Student: The target is a CRP-like, cAMP-activated global transcriptional regulator from Actinomycetota, and the chain shown may be only one of its domains.
Target sequence: MAGGEFAWLLEEAPREVGELLQRARRRRFAAGEVVFHAGDPADTMHLVRSGRFAVRIVTEFGDVATLNVVGPGSAFGELALLTPGAPRSATVAALEDGETLSIHEIEFKRLRAQRPETDSLLIGVLAARVRQLSEELVEALYLPADTRVRRRLLDAVAAYGPVEAGAVVPLTQEELASMAGTSRATVNRVLREEQDHGSVELGRGRTTLVDPAALEHRARGLFT
Starting binder, an 88-residue minibinder: MKKKEDRRREYADKLIKNLIQLEELLQKFKRKRRELRQEFRKAEKNGGDDSTKKEIKKRFKNLKKEFAKVFLEFWEEFEKYEKEAEKR

Folding the sequences together gives this model.
């Protein structure tokens, strides 16, 4: 399974982080279950142990847009630890049966007061997020929609498992359009191009990788 | 009272604030890019007003500047935080 930025926490955590994880609560979610809604007071961060979770917003036009899909070894809701009580900026829902380790901001605050070394977890979270935002900014500035669609498809595959031939992404083209920040028509055109090249195979509500290397090559765009 | 830890947490709090602002600016950037694309298509089909497209492009440019400023402020605060960690 492809590792998320926090896979090391699930496998082998430093002592001070291990104490925090021992106080984390295991949470189980059924497919379709909402973990939290946008606007809810933020009080927990979730480390995904299994399953896939969609991060969704309501646009200013009332439409629901999926921003990201988060899988095992990744996290969501981390701002709860950084700015407790702030409204959730997104709704998170399980796409399939899943489990998280839920870390409450009070437990994090308590450990942080006792062990200043806990700030290294905070800084690690910030650094990973800044790296992600830097990449998103560069994409927003310089990448054409076509390349963004290809990258979001690969990101989605990685959230479901290894990026290899036969991998299936059960996301709709509308969901991919939301993630890539483009129209459904653009996603459809790009995916048909990839199918014509033999790199993907399209099905109802799903896309199957056939030649991931070819898709990865075309997803490089301006950054080589 | 541990003043060194208070300063580290103060820098961490500023990093958090800058992170939140960067996310907000990025979302504004993405939204305006989508709007600009829609307005350009509409203007091309209807022979529409170029001043509207120019204004949206100007706002887009200003958002880039705002993002870059906050991004540099983040790095400045990150360096302060790292420096305080080295004084152990």
């Amino acid at each position: 399974m492809a590792g998320g930025e926090f896979a090391w926490l699930l496998e082998e955590a430093p002592r001070e982080v291990g104490e925090l994880l021992q106080r984390a609560r295991r949470r189980r979610f059924a497919a379709g279950e909402v973990v939290f809604h946008a606007g809810d007071p933020a009080d927990t961060m979730h480390l995904v142990r299994s399953g896939r979770f969609a991060v969704r917003i309501v646009t200013e036009f009332g439409d629901v847009a999926t921003l990201n899909v988060v899988g095992p070894g990744s996290a969501f809701g981390e701002l709860a630890l950084l700015t407790p009580g702030a409204p959730r900026s997104a709704t998170v829902a399980a796409l399939e049966d899943g489990e998280t380790l839920s870390i409450h901001e009070i437990e994090f605050k308590r450990l942080r007061a006792q062990r200043p070394e806990t700030d290294s977890l905070l800084i690690g979270v910030l650094a990973a997020r800044v790296r992600q935002l830097s990449e998103e900014l560069v994409e927003a500035l310089y990448l054409p929609a076509d390349t963004r669609v290809r990258r979001r498809l690969l990101d989605a595959v990685a959230a479901y498992g290894p990026v290899e031939a036969g991998a299936v992404v059960p996301l709709t083209q509308e969901e991919l359009a939301s993630m890539a920040g483009t129209s459904r028509a653009t996603v459809n055109r790009v995916l048909r191009e990839e199918q014509d090249h033999g790199s993907v195979e399209l099905g109802r509500g799903r896309t199957t990788l056939v030649d991931p290397a070819a898709l990865e090559h075309r997803a490089r765009g301006l950054f080589t | 009272m541990k003043k060194k830890e208070d300063r580290r947490r103060e820098y961490a709090d500023k990093l958090i604030k800058n992170l939140i602002q960067l996310e907000e600016l990025l979302q504004k950037f993405k939204r305006k890019r989508r709007e600009l694309r829609q307005e350009f298509r509409k203007a091309e089909k209807n022979g529409g007003d170029d001043s509207t497209k120019k204004e949206i492009k100007k706002r887009f440019k200003n958002l880039k500047k705002e993002f870059a400023k906050v991004f540099l402020e983040f790095w400045e605060e990150f360096e302060k935080y790292e420096k305080e960690a080295e004084k152990r």
What does the binding site look like?

Tutor: Much of it is helical, running from the target's Arg112 to Tyr142, with greasy residues such as Ile123, Val130 and Leu137 set among charged ones such as Asp119, Arg129 and Glu136. Around it lie Glu78 to Leu82, strand residues such as Thr59 and Ala65, and loops near Ser89 and Gly181. The binder's helix 1 makes most of the contacts, and helix 2 adds the rest. The structures and the rankings all come from computer prediction; no experiment has checked them. Each mutant is compared with the parent, meaning the best design so far.

Student: Start with Arg34 to His, on helix 1. Is this mutant worth pursuing for binding?

Tutor: Not for binding; the prediction is essentially unchanged, so the parent stays. Neither Arg34 nor His34 holds a steady contact with the target, which fits the flat result. Small gains elsewhere, Ala12 against the target's Ile123 and Phe78 against its Ala127, don't shift the ranking.

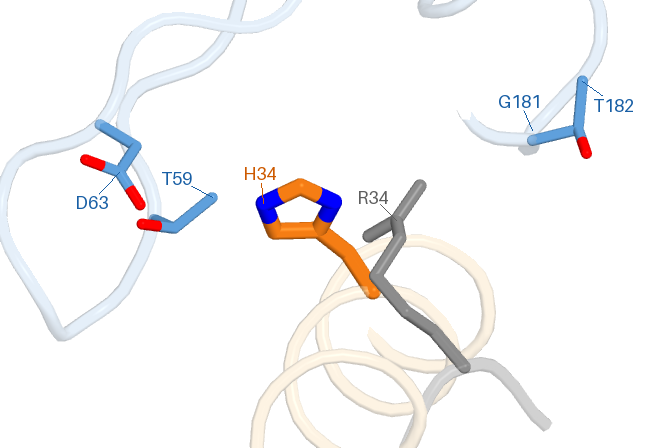
Arg34 to His, with the old side chain in gray, the new one in orange and the target's Thr59, Asp63, Gly181 and Thr182 in blue. Only one of the repeated predictions is pictured each time, with dashes for its possible hydrogen bonds; the text goes by what most predictions agree on, which may be fewer bonds.

Student: Next, Arg9 to Leu together with Glu23 to Asp, both on helix 1. Is the double mutant a stronger binder?

Tutor: No, it is predicted to be a weaker binder, and the parent stays. Arg9's side chain hydrogen-bonds to the backbone of the target's Arg112, despite the like charges, while Glu23 forms a salt bridge with Arg129 and touches Leu133. The mutant's interface is too uncertain to say what the new residues touch. One likely factor is that Leu9 has no polar group to replace Arg9's hydrogen bond, but the two mutations can't be separated.

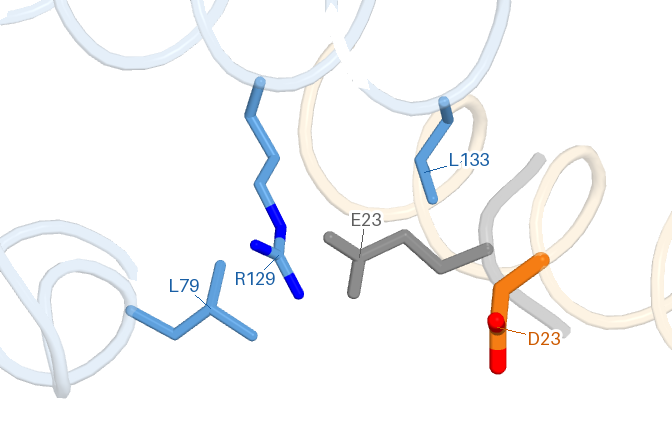
Glu23 to Asp, shown with the target's Leu79, Arg129 and Leu133.

Student: What about Tyr11 to Ile, on helix 1? Does it improve binding, or is it a liability?

Tutor: It improves predicted binding, and this mutant becomes the parent. Tyr11 has no steady partner, whereas Ile11 rests against the target's Ile123. Arg9 also reaches Asp119, Trp75 meets Arg131 and Phe78 meets Ala127. The likely reason is that a greasy side chain suits greasy Ile123.

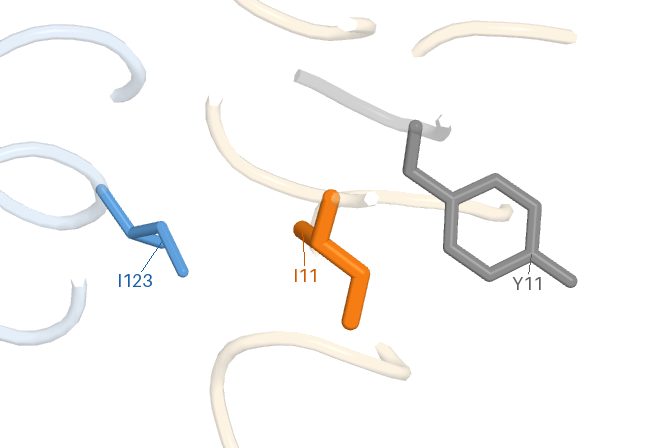
Tyr11 to Ile near the target's Ile123, with the old binder laid onto the new pose.

Student: Now Lys17 to Gly with Arg34 to His, both on helix 1. Does this pair make the association less stable?

Tutor: No, the association is predicted to become more stable, and this is the new parent. Position 17 touches nothing steadily before or after. His34, though, now lies against the target's Thr59 and Ala65, where Arg34 had no lasting contact. Elsewhere, Glu23 reaches Leu79 and Lys30 gains a salt bridge with Glu136, while Arg33 loses its hydrogen bond to the backbone of Ala140. His34 is smaller than arginine and may fit better beside Thr59 and Ala65. Since it changed nothing alone in an earlier parent, the credit stays shared.

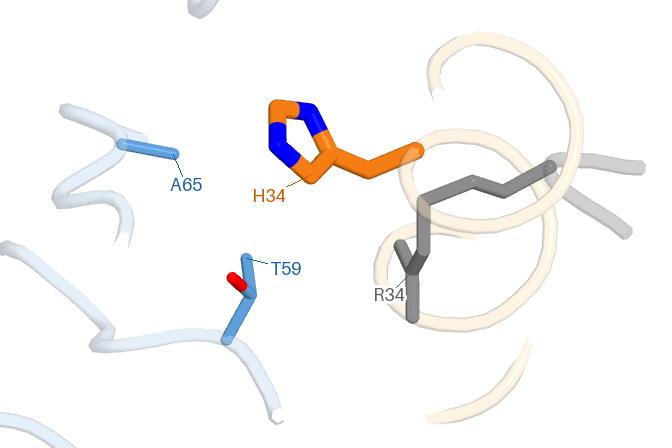
Arg34 to His beside the target's Thr59 and Ala65.

Student: Take Arg9 to Glu plus Arg37 to Lys, on helix 1. Which binds the target more tightly, this mutant or the parent?

Tutor: The parent, by a wide margin in the predictions. Its Arg9 hydrogen-bonds to the backbone of the target's Arg112 and forms a salt bridge with Asp119. Glu9 instead sits near Asp119 with the same negative charge, so repulsion probably contributes. Arg37 hydrogen-bonds to the backbone of Thr182, but Lys37 only grazes that loop. The salt bridge from Lys30 to Glu136 goes too. The pair doesn't show how the loss divides.

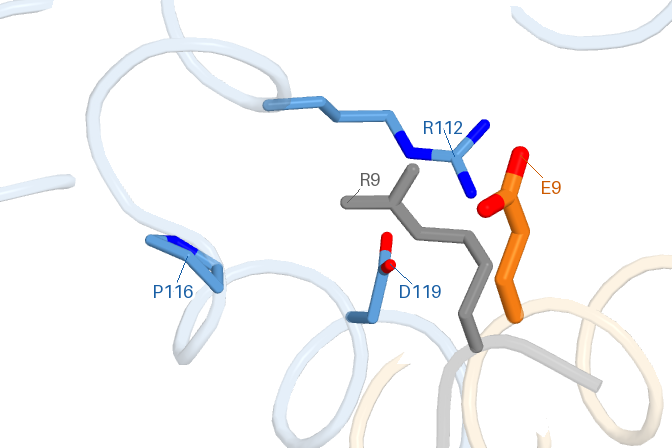
Arg9 to Glu, with the target's Arg112, Pro116 and Asp119.

Student: Imagine the parent changed only by Leu22 to Ser and Glu23 to Met, neighbours on helix 1. How would its affinity compare?

Tutor: Much lower predicted affinity than the parent, which stays. Leu22 covers the target's Val130, Leu133 and Ser134; Ser22 holds nothing steadily. Met23 still touches Leu79, Arg129 and Leu133, and adds Val130, but gives up Glu23's salt bridge with Arg129. The whole binder shifts, and Arg8 loses its hydrogen bond to Ser120. Small, polar serine is probably a poor cover for a greasy patch, though Met23 may share the blame.

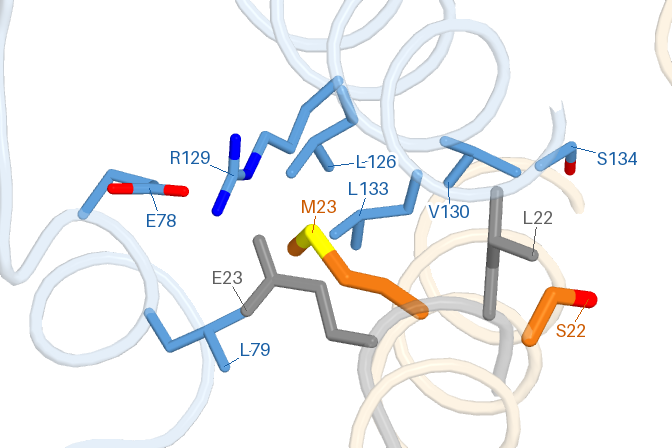
Leu22 to Ser and Glu23 to Met, with the target's Glu78, Leu79, Leu126, Arg129, Val130, Leu133 and Ser134.

Student: Is Leu19 to Pro with Phe29 to Thr, again on helix 1, worth pursuing for binding?

Tutor: No, it is predicted to bind far worse, so the parent stays. Pro19 keeps the target's Val130 but loses Arg129. Thr29 keeps Ala140 and Leu141 but loses Leu137. Nearby, Leu15 comes away from Ile123 and Ile16 from Leu126. Proline fits badly inside a helix, which may explain the disturbed neighbours, but the smaller Thr29 could matter as well.

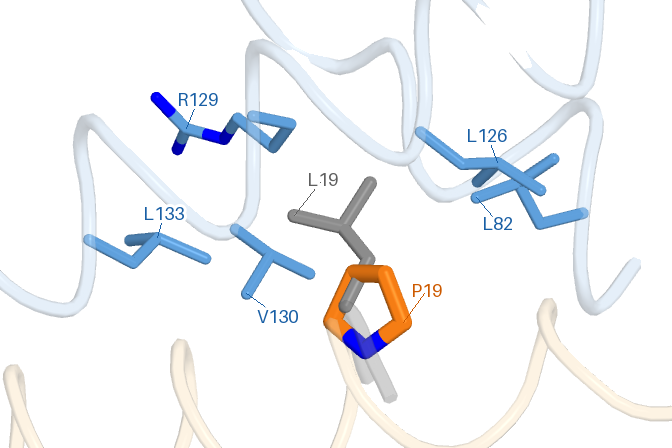
Leu19 to Pro, with the target's Leu82, Leu126, Arg129, Val130 and Leu133.

Student: Then Glu23 to Asp on helix 1 with Glu82 to Asn on helix 2. Is that a stronger binder?

Tutor: No, it's predicted to be a far weaker binder, and the parent stays. Glu23 has its salt bridge with the target's Arg129, and Glu82 has another with Arg131. The mutant's contacts can't be read reliably. Still, Asn82 is neutral and can't form a salt bridge with Arg131, a plausible part of the loss. Asp23 may contribute too.

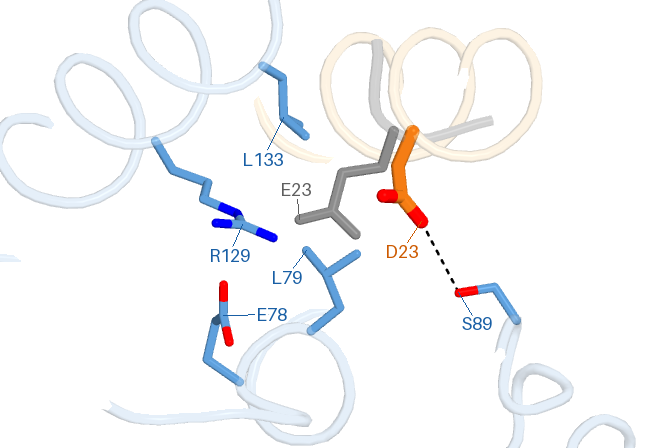
Glu23 to Asp, with the target's Glu78, Leu79, Ser89, Arg129 and Leu133.

Student: Does Gln27 to Tyr with Arg33 to Leu, on helix 1, improve binding, or is it a liability?

Tutor: It's a large liability in the predictions, and the parent stays. Gln27 hydrogen-bonds to the target's Ser89, while Tyr27 lies against Leu67 and Leu133 instead. Arg33 rests on Gly181, near like-charged Arg148; Leu33 moves onto Ala140 and Leu141. These new greasy contacts come with a shifted pose in which Ile11 loses Ile123 and Leu19 loses Arg129. Tyrosine's extra bulk may help push the binder over, but the pair leaves that open.

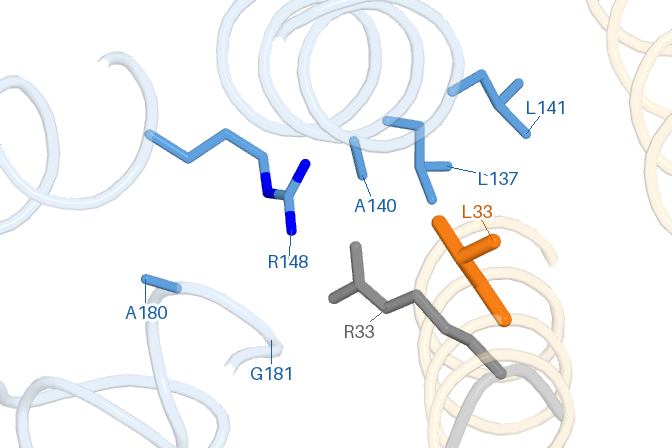
Arg33 to Leu, with the target's Leu137, Ala140, Leu141, Arg148, Ala180 and Gly181.

Student: Consider Leu19 to Ala alone. Does it make the association less stable?

Tutor: Yes, the association is predicted to become less stable, so the parent stays. Leu19 lies against the target's Arg129 and Val130, whereas Ala19 touches Leu126. Ile11 loses Ile123, Leu15 loses Leu126 and Leu22 loses Leu133. Gains by Ala12 on Ile123 and Ile16 on Leu122 don't make up for this. Alanine is smaller and probably covers too little here, at least with these neighbours.

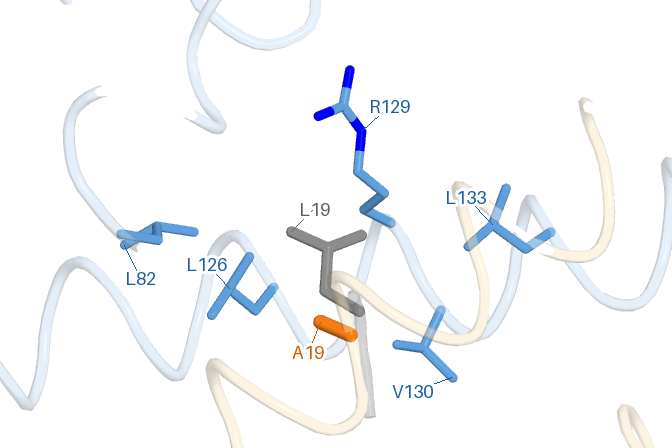
Leu19 to Ala, with the target's Leu82, Leu126, Arg129, Val130 and Leu133.

Student: Compare the parent with a mutant carrying Leu22 to Asn on helix 1 and Lys64 to Glu on helix 2. Which binds more tightly?

Tutor: The parent, and the predicted gap is large. Leu22 covers the target's Val130, Leu133 and Ser134, while Lys64 only grazes Ala140 and Leu141. The mutant's interface is too uncertain to describe. Asn22 is polar and likely suits Val130 and Leu133 poorly, but the effect of Glu64 isn't isolated.

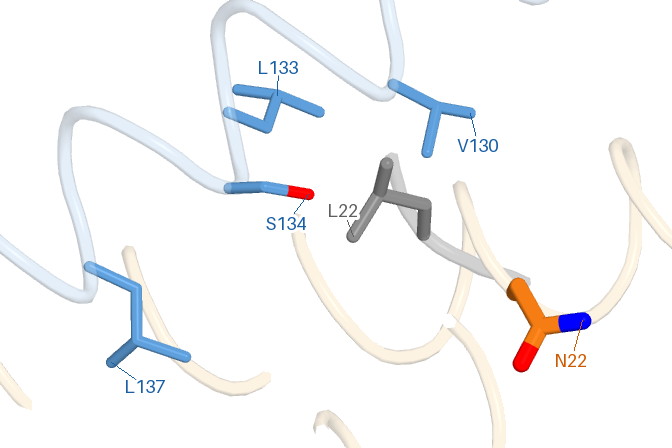
Leu22 to Asn, with the target's Val130, Leu133, Ser134 and Leu137.

Student: Imagine the parent with only Leu15 to Met and Ile20 to Tyr, both on helix 1. How would its affinity compare?

Tutor: Higher predicted affinity, so this mutant is the new parent. Met15 keeps Leu15's contacts with the target's Ile123 and Leu126. Ile20 touches Leu82 and Thr83; Tyr20 keeps Thr83 and trades Leu82 for Leu79. Phe78 loses Arg131. Tyrosine's larger surface may help it settle here, but the contacts barely explain the gain, and neither mutation can claim it alone.

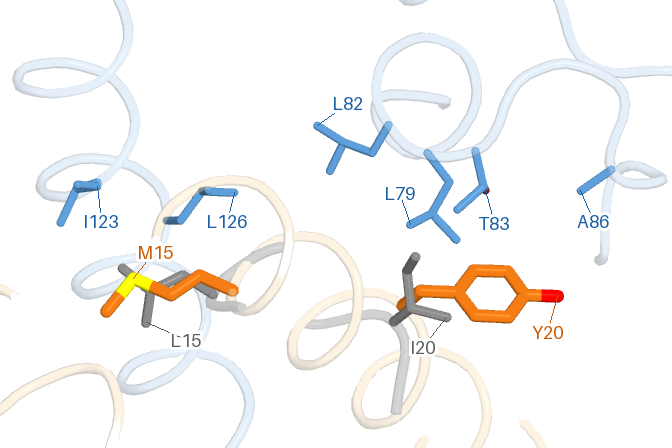
Leu15 to Met and Ile20 to Tyr, with the target's Leu79, Leu82, Thr83, Ala86, Ile123 and Leu126.

Student: Is Arg8 to Gln with Phe29 to Ile, on helix 1, worth pursuing for binding?

Tutor: No, it's predicted to bind far worse, and the parent stays. Arg8 hydrogen-bonds to the target's Ser120 and touches Ile123; Gln8 merely brushes Asp119. Phe29 spans Leu137, Ala140 and Leu141, but Ile29 keeps only Leu137. Ile11 also loses Ile123. Isoleucine is smaller than phenylalanine and probably covers less of this patch, though Gln8 may be just as costly.

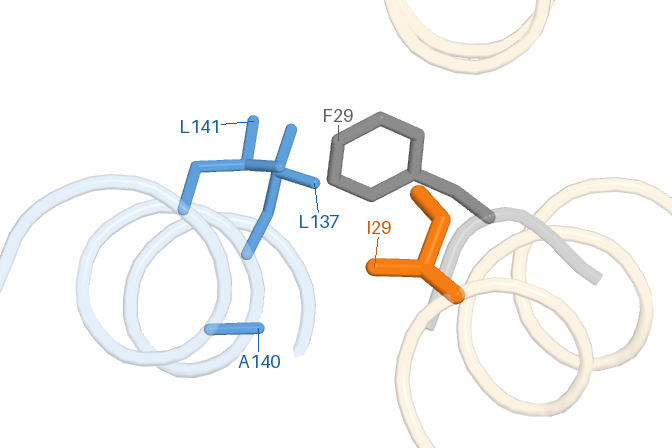
Phe29 to Ile, with the target's Leu137, Ala140 and Leu141 and the old binder laid onto the new pose.

Student: Now Arg33 to Leu by itself. Is it a stronger binder?

Tutor: No, it's predicted to be a far weaker binder, so the parent stays. Leu33 swaps the target's Gly181 for Ala140 and Leu141 and removes a positive charge near Arg148, which sounds helpful. But the binder shifts: Arg8 loses its hydrogen bond to Ser120, and Arg9 loses contact with Asp119. Those distant losses probably outweigh the local greasy gain. Here, the drop belongs to position 33 alone.

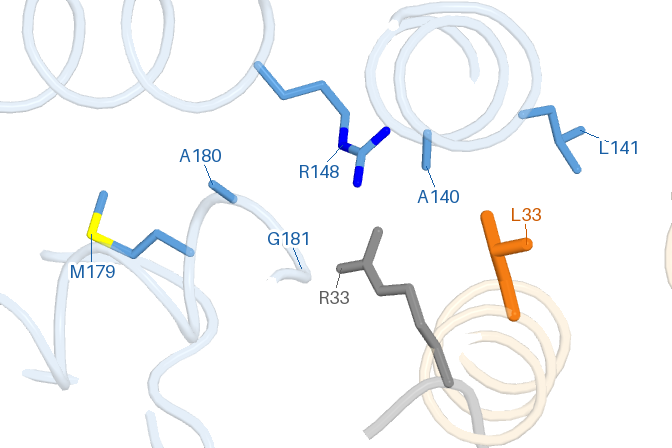
Arg33 to Leu, with the target's Ala140, Leu141, Arg148, Met179, Ala180 and Gly181.

Student: Does Glu39 to Gln on helix 1 with Ala85 to Glu on helix 2 improve binding, or is it a liability?

Tutor: It's a large predicted liability, and the parent stays. Glu39 rests against the target's Phe61, but Gln39 finds no steady contact. Ala85 grazes Ile123, and Glu85 touches nothing reliably. Trp75 loses Arg131 and Phe71 loses Val138. A charged Glu85 may be unwelcome near greasy Ile123, yet these contacts don't fully explain so large a drop.

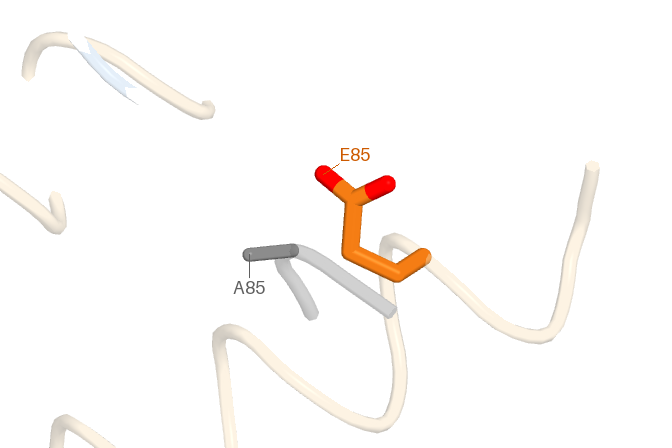
Ala85 to Glu, with the old binder laid onto the new pose and no target residue close enough to be drawn.

Student: What about Leu19 to Ala together with Leu22 to Thr, on helix 1? Does it make the association less stable?

Tutor: No, the association is predicted to become more stable, and this mutant becomes the parent. Leu19 touches the target's Leu82, Arg129 and Val130, while Ala19 touches Leu79. Thr22 keeps Leu133 but gives up Val130 and Ser134. Meanwhile Met15 reaches Ala127, Tyr20 reaches Ala80, and Arg33 hydrogen-bonds to the backbone of Ala140. Smaller side chains may give those neighbours room. Ala19 alone did worse in a parent without Met15 and Tyr20, so its value seems to depend on its surroundings, on Thr22, or on both.

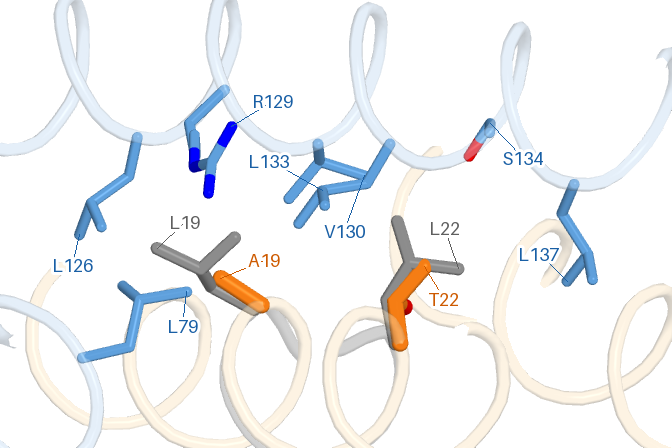
Leu19 to Ala and Leu22 to Thr, with the target's Leu79, Leu126, Arg129, Val130, Leu133, Ser134 and Leu137.

Student: So which design is the best overall?

Tutor: This last one. It carries Ile11, Met15, Gly17, Ala19, Tyr20, Thr22 and His34, and is predicted to bind far better than the starting design.
Final binder sequence: MKKKEDRRREIADKMIGNAYQTEELLQKFKRKRHELRQEFRKAEKNGGDDSTKKEIKKRFKNLKKEFAKVFLEFWEEFEKYEKEAEKR

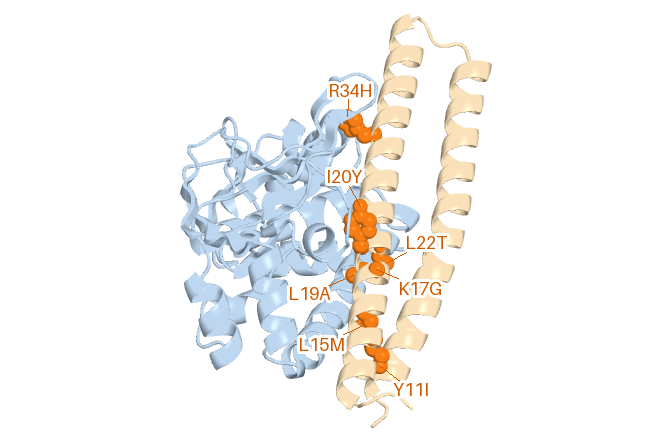
The whole final complex, with the target in pale blue, the binder in pale orange and the side chains that differ from the start as orange spheres.

Student: What, then, does this target want from a binder?

Tutor: The predictions favor a helix 1 that is greasy in the middle and anchored by charged and polar contacts along its length. At position 11, isoleucine suits the target's Ile123 better than tyrosine, the clearest single gain. Met15 and Tyr20 work as a pair over Ile123, Leu126 and Leu79. With them in place, small Ala19 and Thr22 do well together, but Ala19 alone is a poor choice in the earlier setting. Serine and asparagine at 22 both appear in much weaker pairs, so strongly polar residues there look risky.

For the anchors, the predictions favor keeping Arg8 near Ser120, Arg9 near Asp119 and Arg112, Glu23 opposite Arg129, and Glu82 opposite Arg131. Every replacement tried there loses, though always alongside another mutation. Arg33 is firmer: leucine fails there even alone. Phe29 seems to want its broad aromatic surface over Ala140 and Leu141, as threonine and isoleucine both sit in losing pairs. His34 can rest on Thr59 and Ala65, but its own benefit is unproven.

What to avoid is reversing a charge beside Asp119, putting proline inside helix 1, or assuming that extra greasy contact pays when it shifts the whole binder.